# Side-chain replacements in a minibinder against flagellar FliJ

The target is the flagellar FliJ protein from Gammaproteobacteria.

Target sequence: MKQLNTLYKFELDKEQKASQALKAAELEYQQHQERLKNVSDYRLEYMKRLNQRSIEGIDSATFSHFHAFIAKLDNAAQQVRMAEHQAKALVETRKKQWLEQRRKIQAVELLRDKKLAALQLVANKQEQKMFDEIATQQFVRRRR

Starting binder sequence: MSRASRRARSQIRSTRRAIRRLRRRLRRGDLSPETRRAIRSDLDILELIVDVLLDFLAFVESS

Folding the sequences together gives this model.
């Protein structure tokens, strides 16, 4: 029982560390998702405002800045997309590691429960044997 | 000041705070090579985002 409790604590510590790693990976993934949405929103807002100015007539300097801005923005979006993809893959890896650790904890719990049930069964048999021996001794004494 | 300008300014401030935090982590010096590489990659992205937001702000405020 002492060795099994030590194993349980060891596996629980590993599970908690795996859980913390998973949560960190999920937060990183969410951050990149949010950045990608923000970049897309600014691209849309910029395109709306440029189209409005184009209808009203724009100078060549404004039009030249459009191409430079869109190139920067699309480069930023691509870098965020790559980071998002890598973060999603990391989330999946951490989830598999966490689930594996949970299965190990469940196995240790099952073994502990089995040993406790076996110990209780032995204790119950020993108690019944003691009561049977007491009754037999009392019966023998009364015969004579 | 427009709603777009206020939002962009707020986002520039928060992104610059994140950049400062990551630069401080790099200076501590007890990071694994993999963690250091990840932080440098994230810094590149955040600095590019700030550059894009500054261009957007200038465009919005020029009209």
């Amino acid at each position: 029982m002492k060795q099994l409790n030590t194993l349980y604590k060891f596996e629980l510590d590993k599970e908690q560390k795996a859980s913390q790693a998973l949560k960190a990976a999920e937060l990183e993934y969410q951050q990149h998702q949010e950045r990608l949405k923000n970049v897309s929103d600014y691209r849309l807002e910029y395109m709306k405002r440029l189209n409005q100015r184009s209808i009203e007539g724009i100078d060549s300097a404004t039009f030249s800045h459009f191409h430079a801005f869109i190139a920067k923005l699309d480069n930023a979006a691509q870098q965020v997309r790559m980071a998002e993809h890598q973060a999603k893959a990391l989330v999946e890896t951490r989830k598999k590691q966490w689930l594996e650790q949970r299965r190990k904890i469940q196995a240790v719990e099952l073994l502990r429960d089995k040993k406790l049930a076996a110990l209780q069964l032995v204790a119950n048999k020993q108690e019944q044997k003691m009561f049977d021996e007491i009754a037999t001794q009392q019966f023998v004494r009364r015969r004579r | 000041m427009s709603r777009a300008s206020r939002r962009a300014r707020s986002q520039i401030r928060s992104t610059r705070r994140a950049i400062r935090r990551l630069r401080r982590r790099l200076r501590r010096g007890d990071l694994s090579p993999e963690t250091r590489r990840a932080i440098r990659s994230d810094l590149d992205i955040l600095e590019l985002i700030v550059d894009v937001l500054l261009d957007f702000l200038a465009f919005v405020e020029s009209s």

All structures and changes in binding described here are a computational model's predictions, not experimental observations.

## 1. Asp55Glu

The starting binder is the first template, and the replacement Asp55Glu in its second helix is computed to be favorable. Aspartate already rests against target Phe69 and forms a salt bridge with target Lys72. Glutamate keeps both interactions and also lies against the lysine, so its extra methylene probably lets the charged pair fit together more closely. This variant becomes the template.

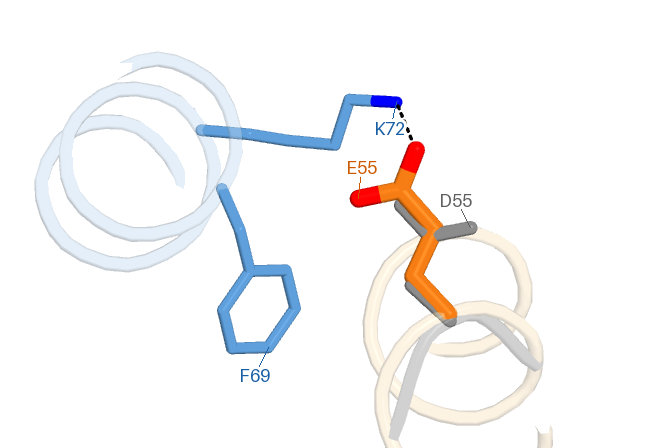
Asp55Glu beside target Phe69 and Lys72, with the old side chain in gray, the new one in orange and target residues in blue. Throughout, dashed lines are the polar contacts of just the one model drawn; some don't hold up in repeat predictions, and the text doesn't count them.

## 2. Leu53Arg and Ser63His

Together, Leu53Arg and Ser63His are computed to be unfavorable. In the template, Leu53 of the second helix touches target Tyr42, and the terminal Ser63 hydrogen-bonds to target Arg53. The variant docks differently: Arg53 of the binder meets target Leu7, and His63 has no lasting partner. Putting a charge into a hydrophobic contact could explain the move, but the two effects cannot be separated. Neither replacement is kept.

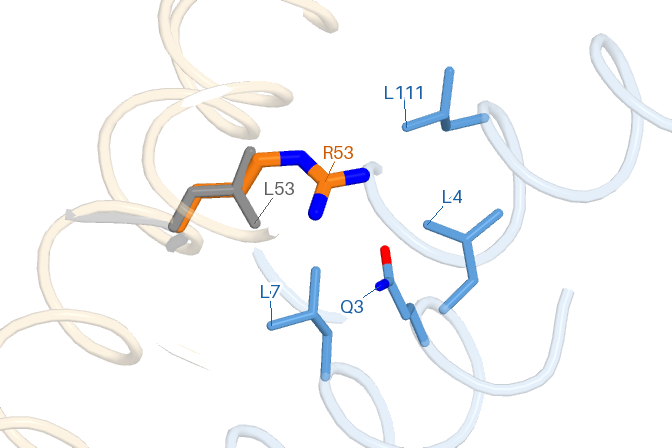
Leu53Arg near target Gln3, Leu4, Leu7 and Leu111, with the old binder superimposed on the new placement.

## 3. Gln11Leu and Asp42Trp

Combining Gln11Leu in the first helix with Asp42Trp in the second is computed to be strongly unfavorable. The template's Gln11 hydrogen-bonds to target Tyr42, and its Asp42 forms a salt bridge with target Arg35. Neither new side chain can reproduce its predecessor's interaction. The variant cannot be placed reliably on the target, so its contacts are unknown, and the template stands.

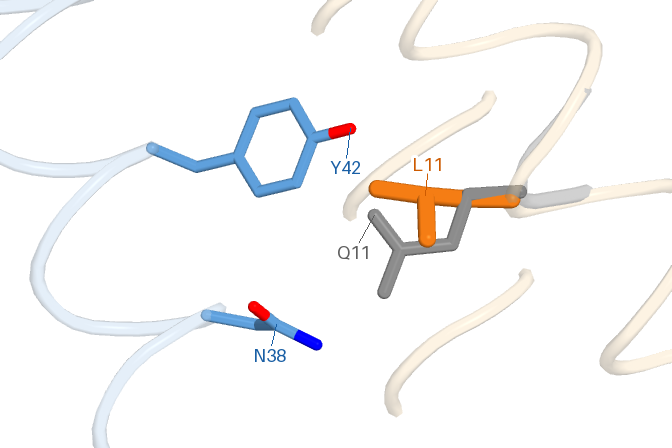
Gln11Leu near target Asn38 and Tyr42, with the variant superimposed on the template's placement.

## 4. Ala18Lys and Ile45Leu

The variant carrying Ala18Lys and Ile45Leu is computed to be strongly favorable. In the first helix, Ala18 makes no consistent contact, whereas lysine reaches target Glu28 for a salt bridge and Gln31 for a hydrogen bond, although it also approaches the target's positive Arg35. In the second helix, Ile45 only grazes target Gln79, Val80 and Ala83, while leucine, branching farther from the backbone, settles against the first two.

Elsewhere, binder Ala8 and Gln11 gain contacts with target Tyr42 and Asn38, respectively, and binder Asp42 loses its salt bridge. Either replacement could account for the gain, and both enter the template.

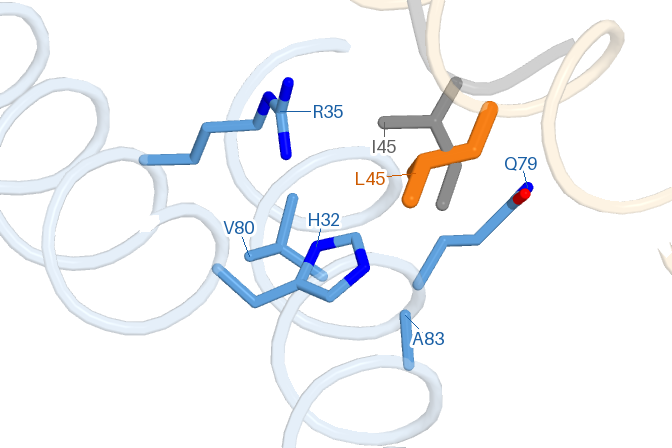
Ile45Leu among target His32, Arg35, Gln79, Val80 and Ala83.

## 5. Gln11Arg

Gln11Arg is computed to be unfavorable. Glutamine hydrogen-bonds to target Asn38 and Tyr42, while arginine merely brushes these residues and Glu34. Binder Asp42 recovers its salt bridge, but binder Arg7 loses its bonds to target Asn38 and Asp41. A second long, positive side chain one helical turn away may displace Arg7. The template keeps glutamine.

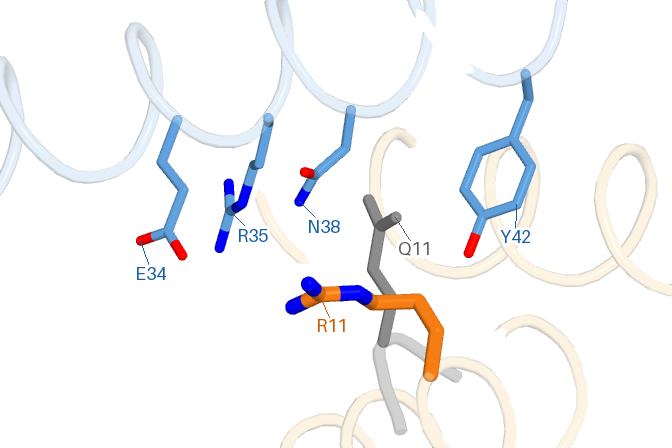
Gln11Arg beside target Glu34, Arg35, Asn38 and Tyr42.

## 6. Ala4Arg

Near the start of the first helix, Ala4Arg is computed to be unfavorable. Alanine has no persistent partner here, and arginine only skims target Tyr42 and Glu45, forming no salt bridge with the latter. Binder Ile49 loses contact with target Val80, while binder Val52 regains contact with target Lys72. These small shifts do not clearly explain the result. Alanine stays.

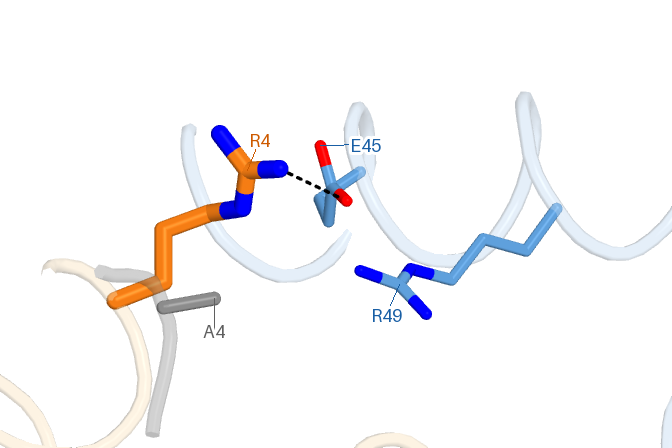
Ala4Arg near target Glu45 and Arg49.

## 7. Lys18His

The computed effect of Lys18His is unfavorable. Histidine hydrogen-bonds to target Arg35 but gives up lysine's links to target Glu28 and Gln31. Being shorter and mostly neutral, it is probably a poorer partner for the glutamate. Lysine remains in the template.

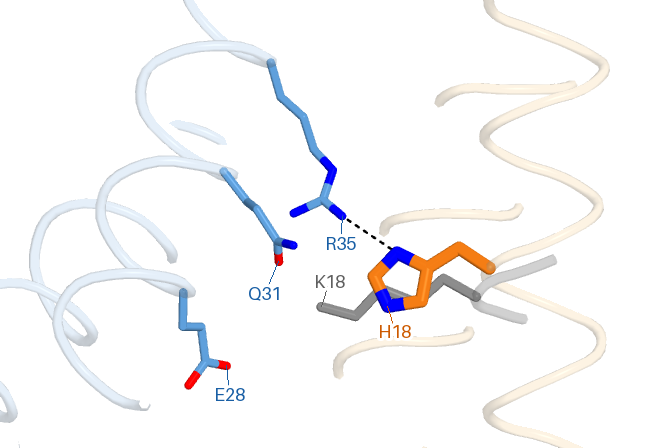
Lys18His with target Glu28, Gln31 and Arg35.

## 8. Phe59Tyr

Phe59Tyr, late in the second helix, is computed to be strongly unfavorable. Phenylalanine nestles among target Tyr46, Arg49, Arg53 and Phe66, with a backbone hydrogen bond to Arg53. Tyrosine adds only a hydroxyl, yet no dependable arrangement of the complex emerges. The site may lack room or a polar partner for that group. The replacement is dropped.

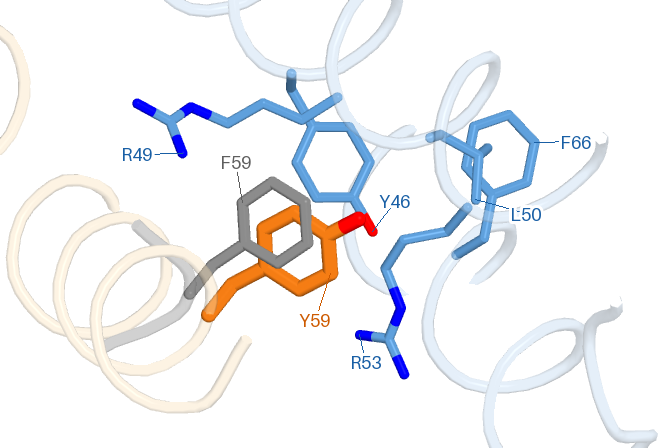
Phe59Tyr among target Tyr46, Arg49, Leu50, Arg53 and Phe66.

## 9. Gln11Asp

Gln11Asp is computed to be favorable. Aspartate keeps the hydrogen bond to target Tyr42 and lets go of Asn38. Binder Arg7 now lies against that tyrosine and gains a backbone hydrogen bond with it, while no longer sitting close to the target's positive Lys37. Farther away, binder Phe59 adds a contact with target Leu50, although binder Lys18 loses its salt bridge.

A short, negative side chain may help position Arg7, which would also fit the poorer result with arginine at position 11. Asp11 joins the template.

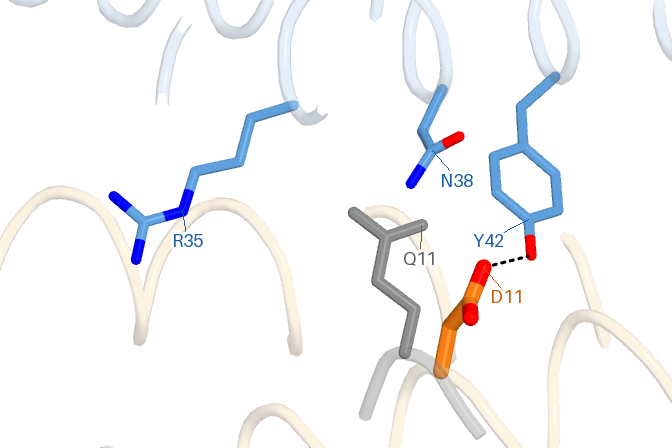
Gln11Asp beside target Arg35, Asn38 and Tyr42.

## 10. Leu43Ile and Ile49Leu

The paired second-helix replacements Leu43Ile and Ile49Leu are computed to be about neutral. Position 43 has no regular contact with the target in either form, and both isomers at position 49 lean on target Arg35. Size and hydrophobicity are conserved, which seems to be enough here. The template is unchanged.

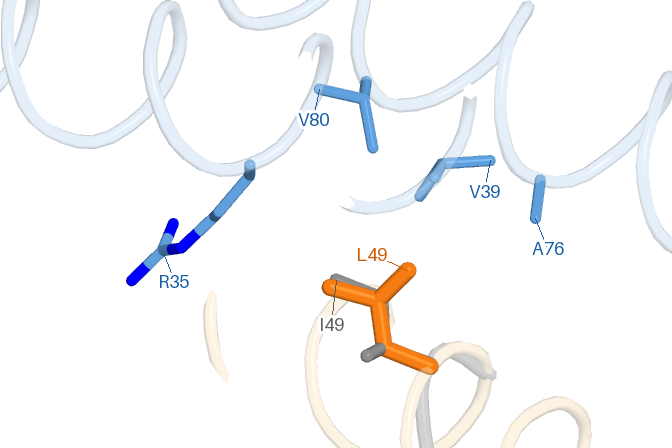
Ile49Leu among target Arg35, Val39, Ala76 and Val80.

## 11. Ala8Val

In the first helix, Ala8Val is computed to make little difference. Valine preserves alanine's contact with target Tyr42, but the backbone hydrogen bonds linking binder positions 7 and 8 to that residue disappear. New bonds from binder Asp11 to target Asn38 and from binder Lys18 to target Glu28 may compensate. Alanine is retained.

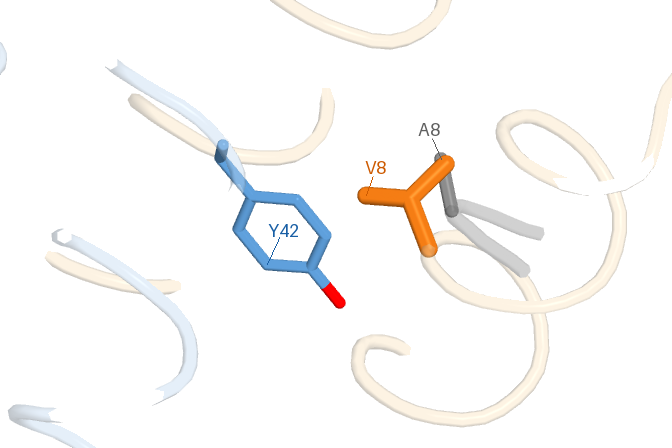
Ala8Val against target Tyr42.

## 12. Val60Gln

Val60Gln, toward the end of the second helix, is computed to be strongly unfavorable. Valine rests against target Arg49, whereas glutamine hydrogen-bonds to it. Meanwhile, binder Phe56 loses target Phe69, and binder Phe59 loses target Leu50. Hydrogen bonds must compete with water, and these apparently do not repay the lost nonpolar contact. The template keeps valine.

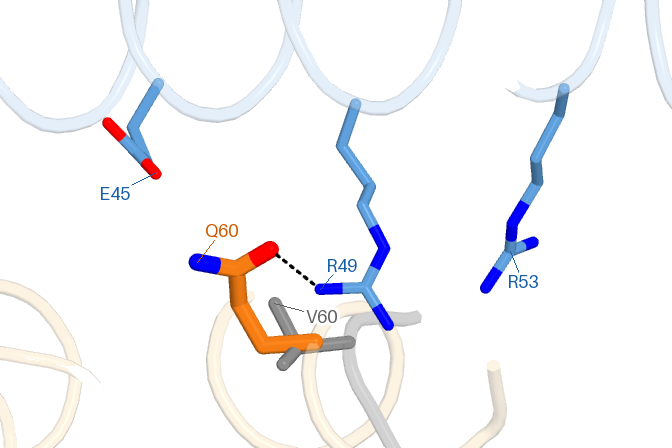
Val60Gln near target Glu45, Arg49 and Arg53.

## 13. Leu48Phe

The computed effect of Leu48Phe is roughly neutral. From the second helix, leucine touches target Ala76 and Gln79, and the larger ring reaches Asn75 as well. The position seems to have room for extra bulk without rewarding it, and leucine stays.

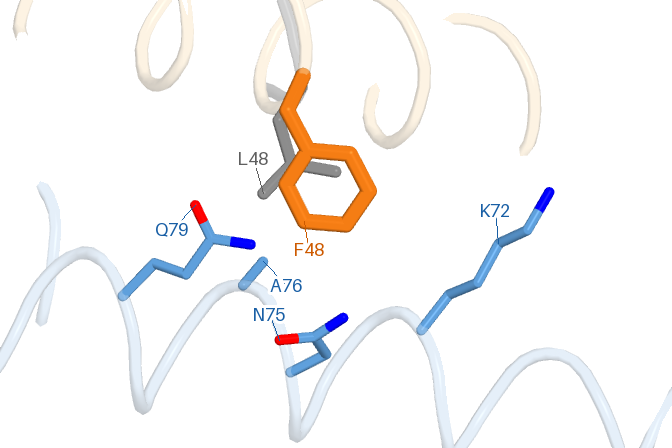
Leu48Phe beside target Lys72, Asn75, Ala76 and Gln79.

## 14. Phe59Tyr in the Asp11 template

Made again, now alongside Asp11, Phe59Tyr is computed to be strongly unfavorable. Tyrosine still touches target Tyr46, Arg49 and Phe66, but loses Leu50 and Arg53, including the backbone hydrogen bond. Binder Ser62 also loses its hydrogen bond to target Arg53. The hydroxyl plausibly keeps the ring from seating fully and loosens the end of the helix. Phenylalanine is retained.

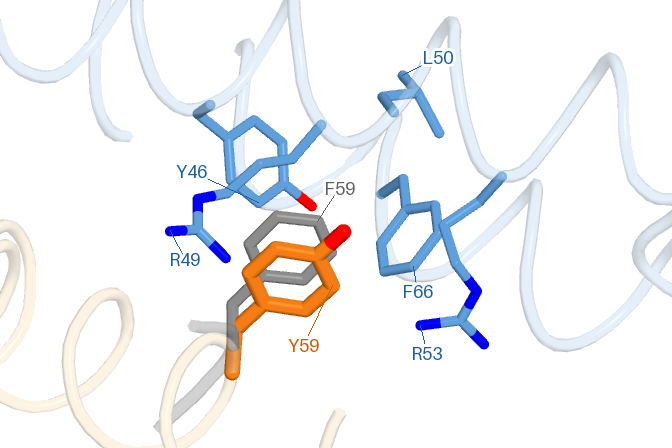
Phe59Tyr with target Tyr46, Arg49, Leu50, Arg53 and Phe66.

## 15. Leu48Phe and Val60Glu

Leu48Phe combined with Val60Glu is computed to be strongly unfavorable. The variant has no trustworthy placement from which to read contacts. Since Leu48Phe alone is neutral in this template, Val60Glu is the likelier cause. Although glutamate could in principle pair with target Arg49, this result and Val60Gln both suggest that a nonpolar neighbor suits that arginine better. Neither replacement is adopted.

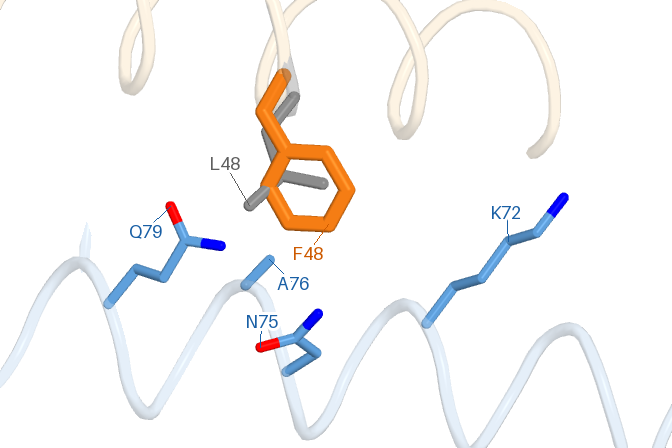
Leu48Phe near target Lys72, Asn75, Ala76 and Gln79, with the variant superimposed on the template's placement.

## 16. Ala8Leu

Ala8Leu is computed to be strongly unfavorable. Like valine, leucine touches target Tyr42 but forfeits the backbone hydrogen bonds to it. This time binder Arg7 also loses its bond to target Asn38, and the compensating bonds seen with valine do not appear. Leucine probably exceeds the space beside the tyrosine. Alanine remains.

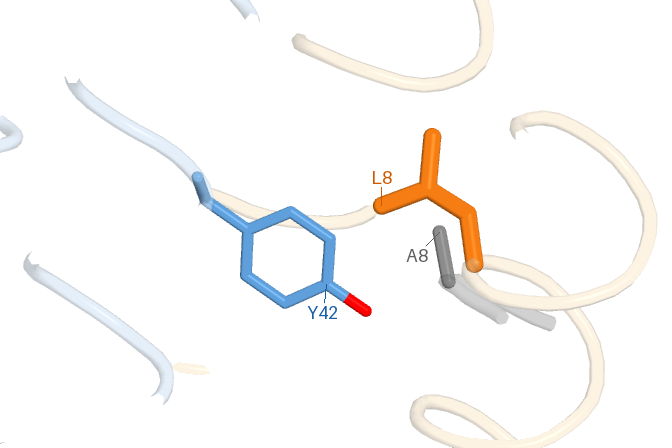
Ala8Leu against target Tyr42.

## 17. Arg7Ser

The first-helix replacement Arg7Ser is computed to be unfavorable. Serine preserves the contact and backbone hydrogen bond with target Tyr42, but lacks arginine's salt bridge to target Asp41 and hydrogen bond to Asn38. Binder Asp11 picks up a bond to that asparagine, apparently too little to replace arginine's reach and charge. Arg7 is kept.

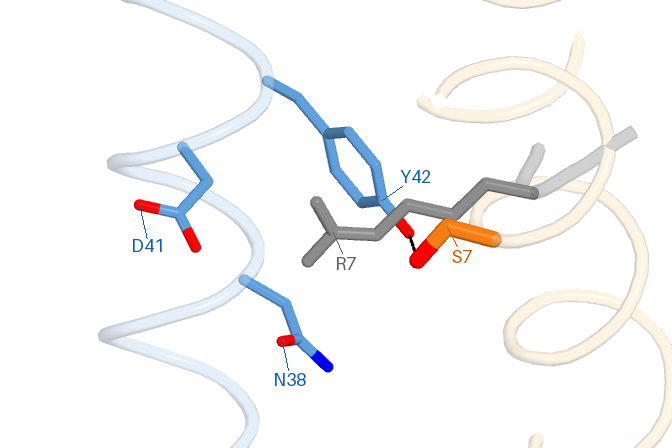
Arg7Ser beside target Asn38, Asp41 and Tyr42.

## 18. Asp42Tyr and Phe59Val

Together, Asp42Tyr and Phe59Val are computed to be strongly unfavorable. At binder position 42, tyrosine turns a like-charge approach to target Glu28 into a hydrogen bond and touches target His32. Val59, however, retains only target Tyr46 from the ring's partners, and the binder shifts. Losing the ring is the more plausible cause, though neither replacement is tested alone. The template stands.

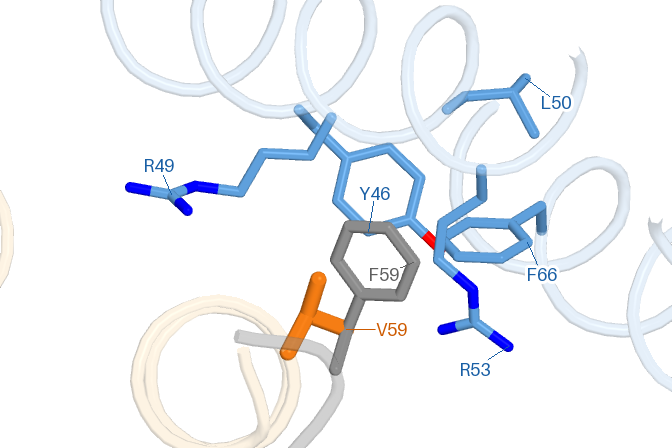
Phe59Val among target Tyr46, Arg49, Leu50, Arg53 and Phe66.

## 19. Ile49Asp and Glu55Ile

The variant with Ile49Asp and Glu55Ile is computed to be strongly unfavorable. It puts a charge where binder Ile49 lies against target Arg35, and removes the charge that pairs with target Lys72. Either could be costly, but with no reliable model of the complex their shares are unknown. Both are discarded.

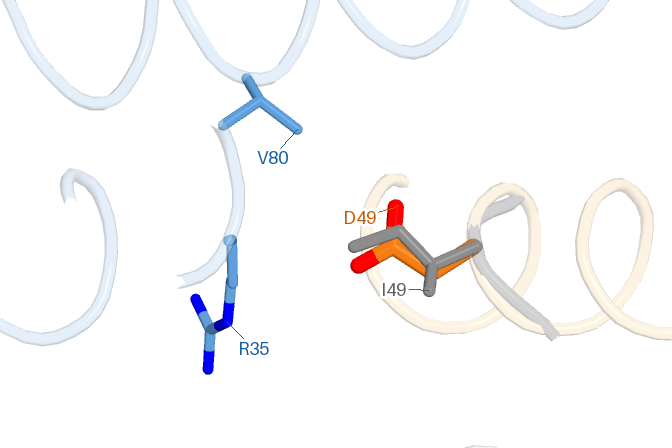
Ile49Asp near target Arg35 and Val80, with the variant superimposed on the template's placement.

## The final design

The best design carries Gln11Asp, Ala18Lys, Ile45Leu and Asp55Glu. Its predicted binding is far more favorable than that of the starting binder, and its interface is modelled with confidence.

Final binder sequence: MSRASRRARSDIRSTRRKIRRLRRRLRRGDLSPETRRAIRSDLDLLELIVDVLLEFLAFVESS

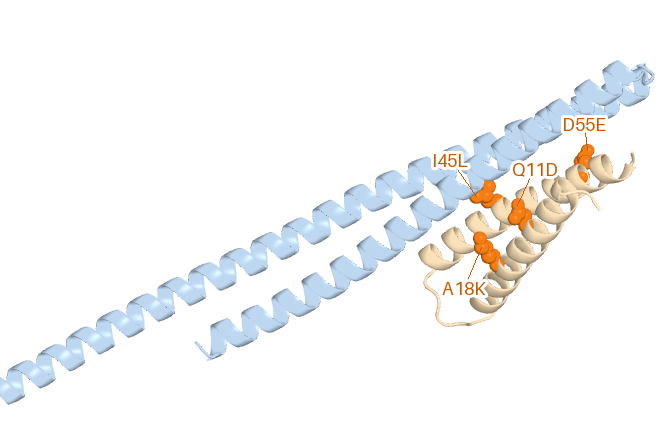
The final complex, with the target in pale blue, the binder in pale orange and side chains that differ from the start as orange spheres.

## What FliJ wants from a binder

The predictions favor a hydrophobic face on the binder's second helix. Phe59 fits among target Tyr46, Arg49, Leu50, Arg53 and Phe66, with nonpolar Val60 beside it. Binder Leu45, Leu48, Ile49, Val52, Leu53 and Phe56 continue this face, although positions 52 and 56 are never varied. Phenylalanine at 48 and leucine at 49 are tolerated. At the edge, glutamate at 55 is preferred to aspartate opposite target Lys72.

On the first helix, the predictions favor Arg7 reaching target Asp41, a small residue at 8 and aspartate at 11 beside target Tyr42. Lysine is preferred to histidine at 18, although its salt bridge is absent from the final model.

They disfavor tyrosine at binder position 59, polar residues at 60, leucine at 8, serine at 7 and arginine at 4 or 11. Paired replacements also caution, less directly, against shrinking Phe59 or placing charges at 49 and 53.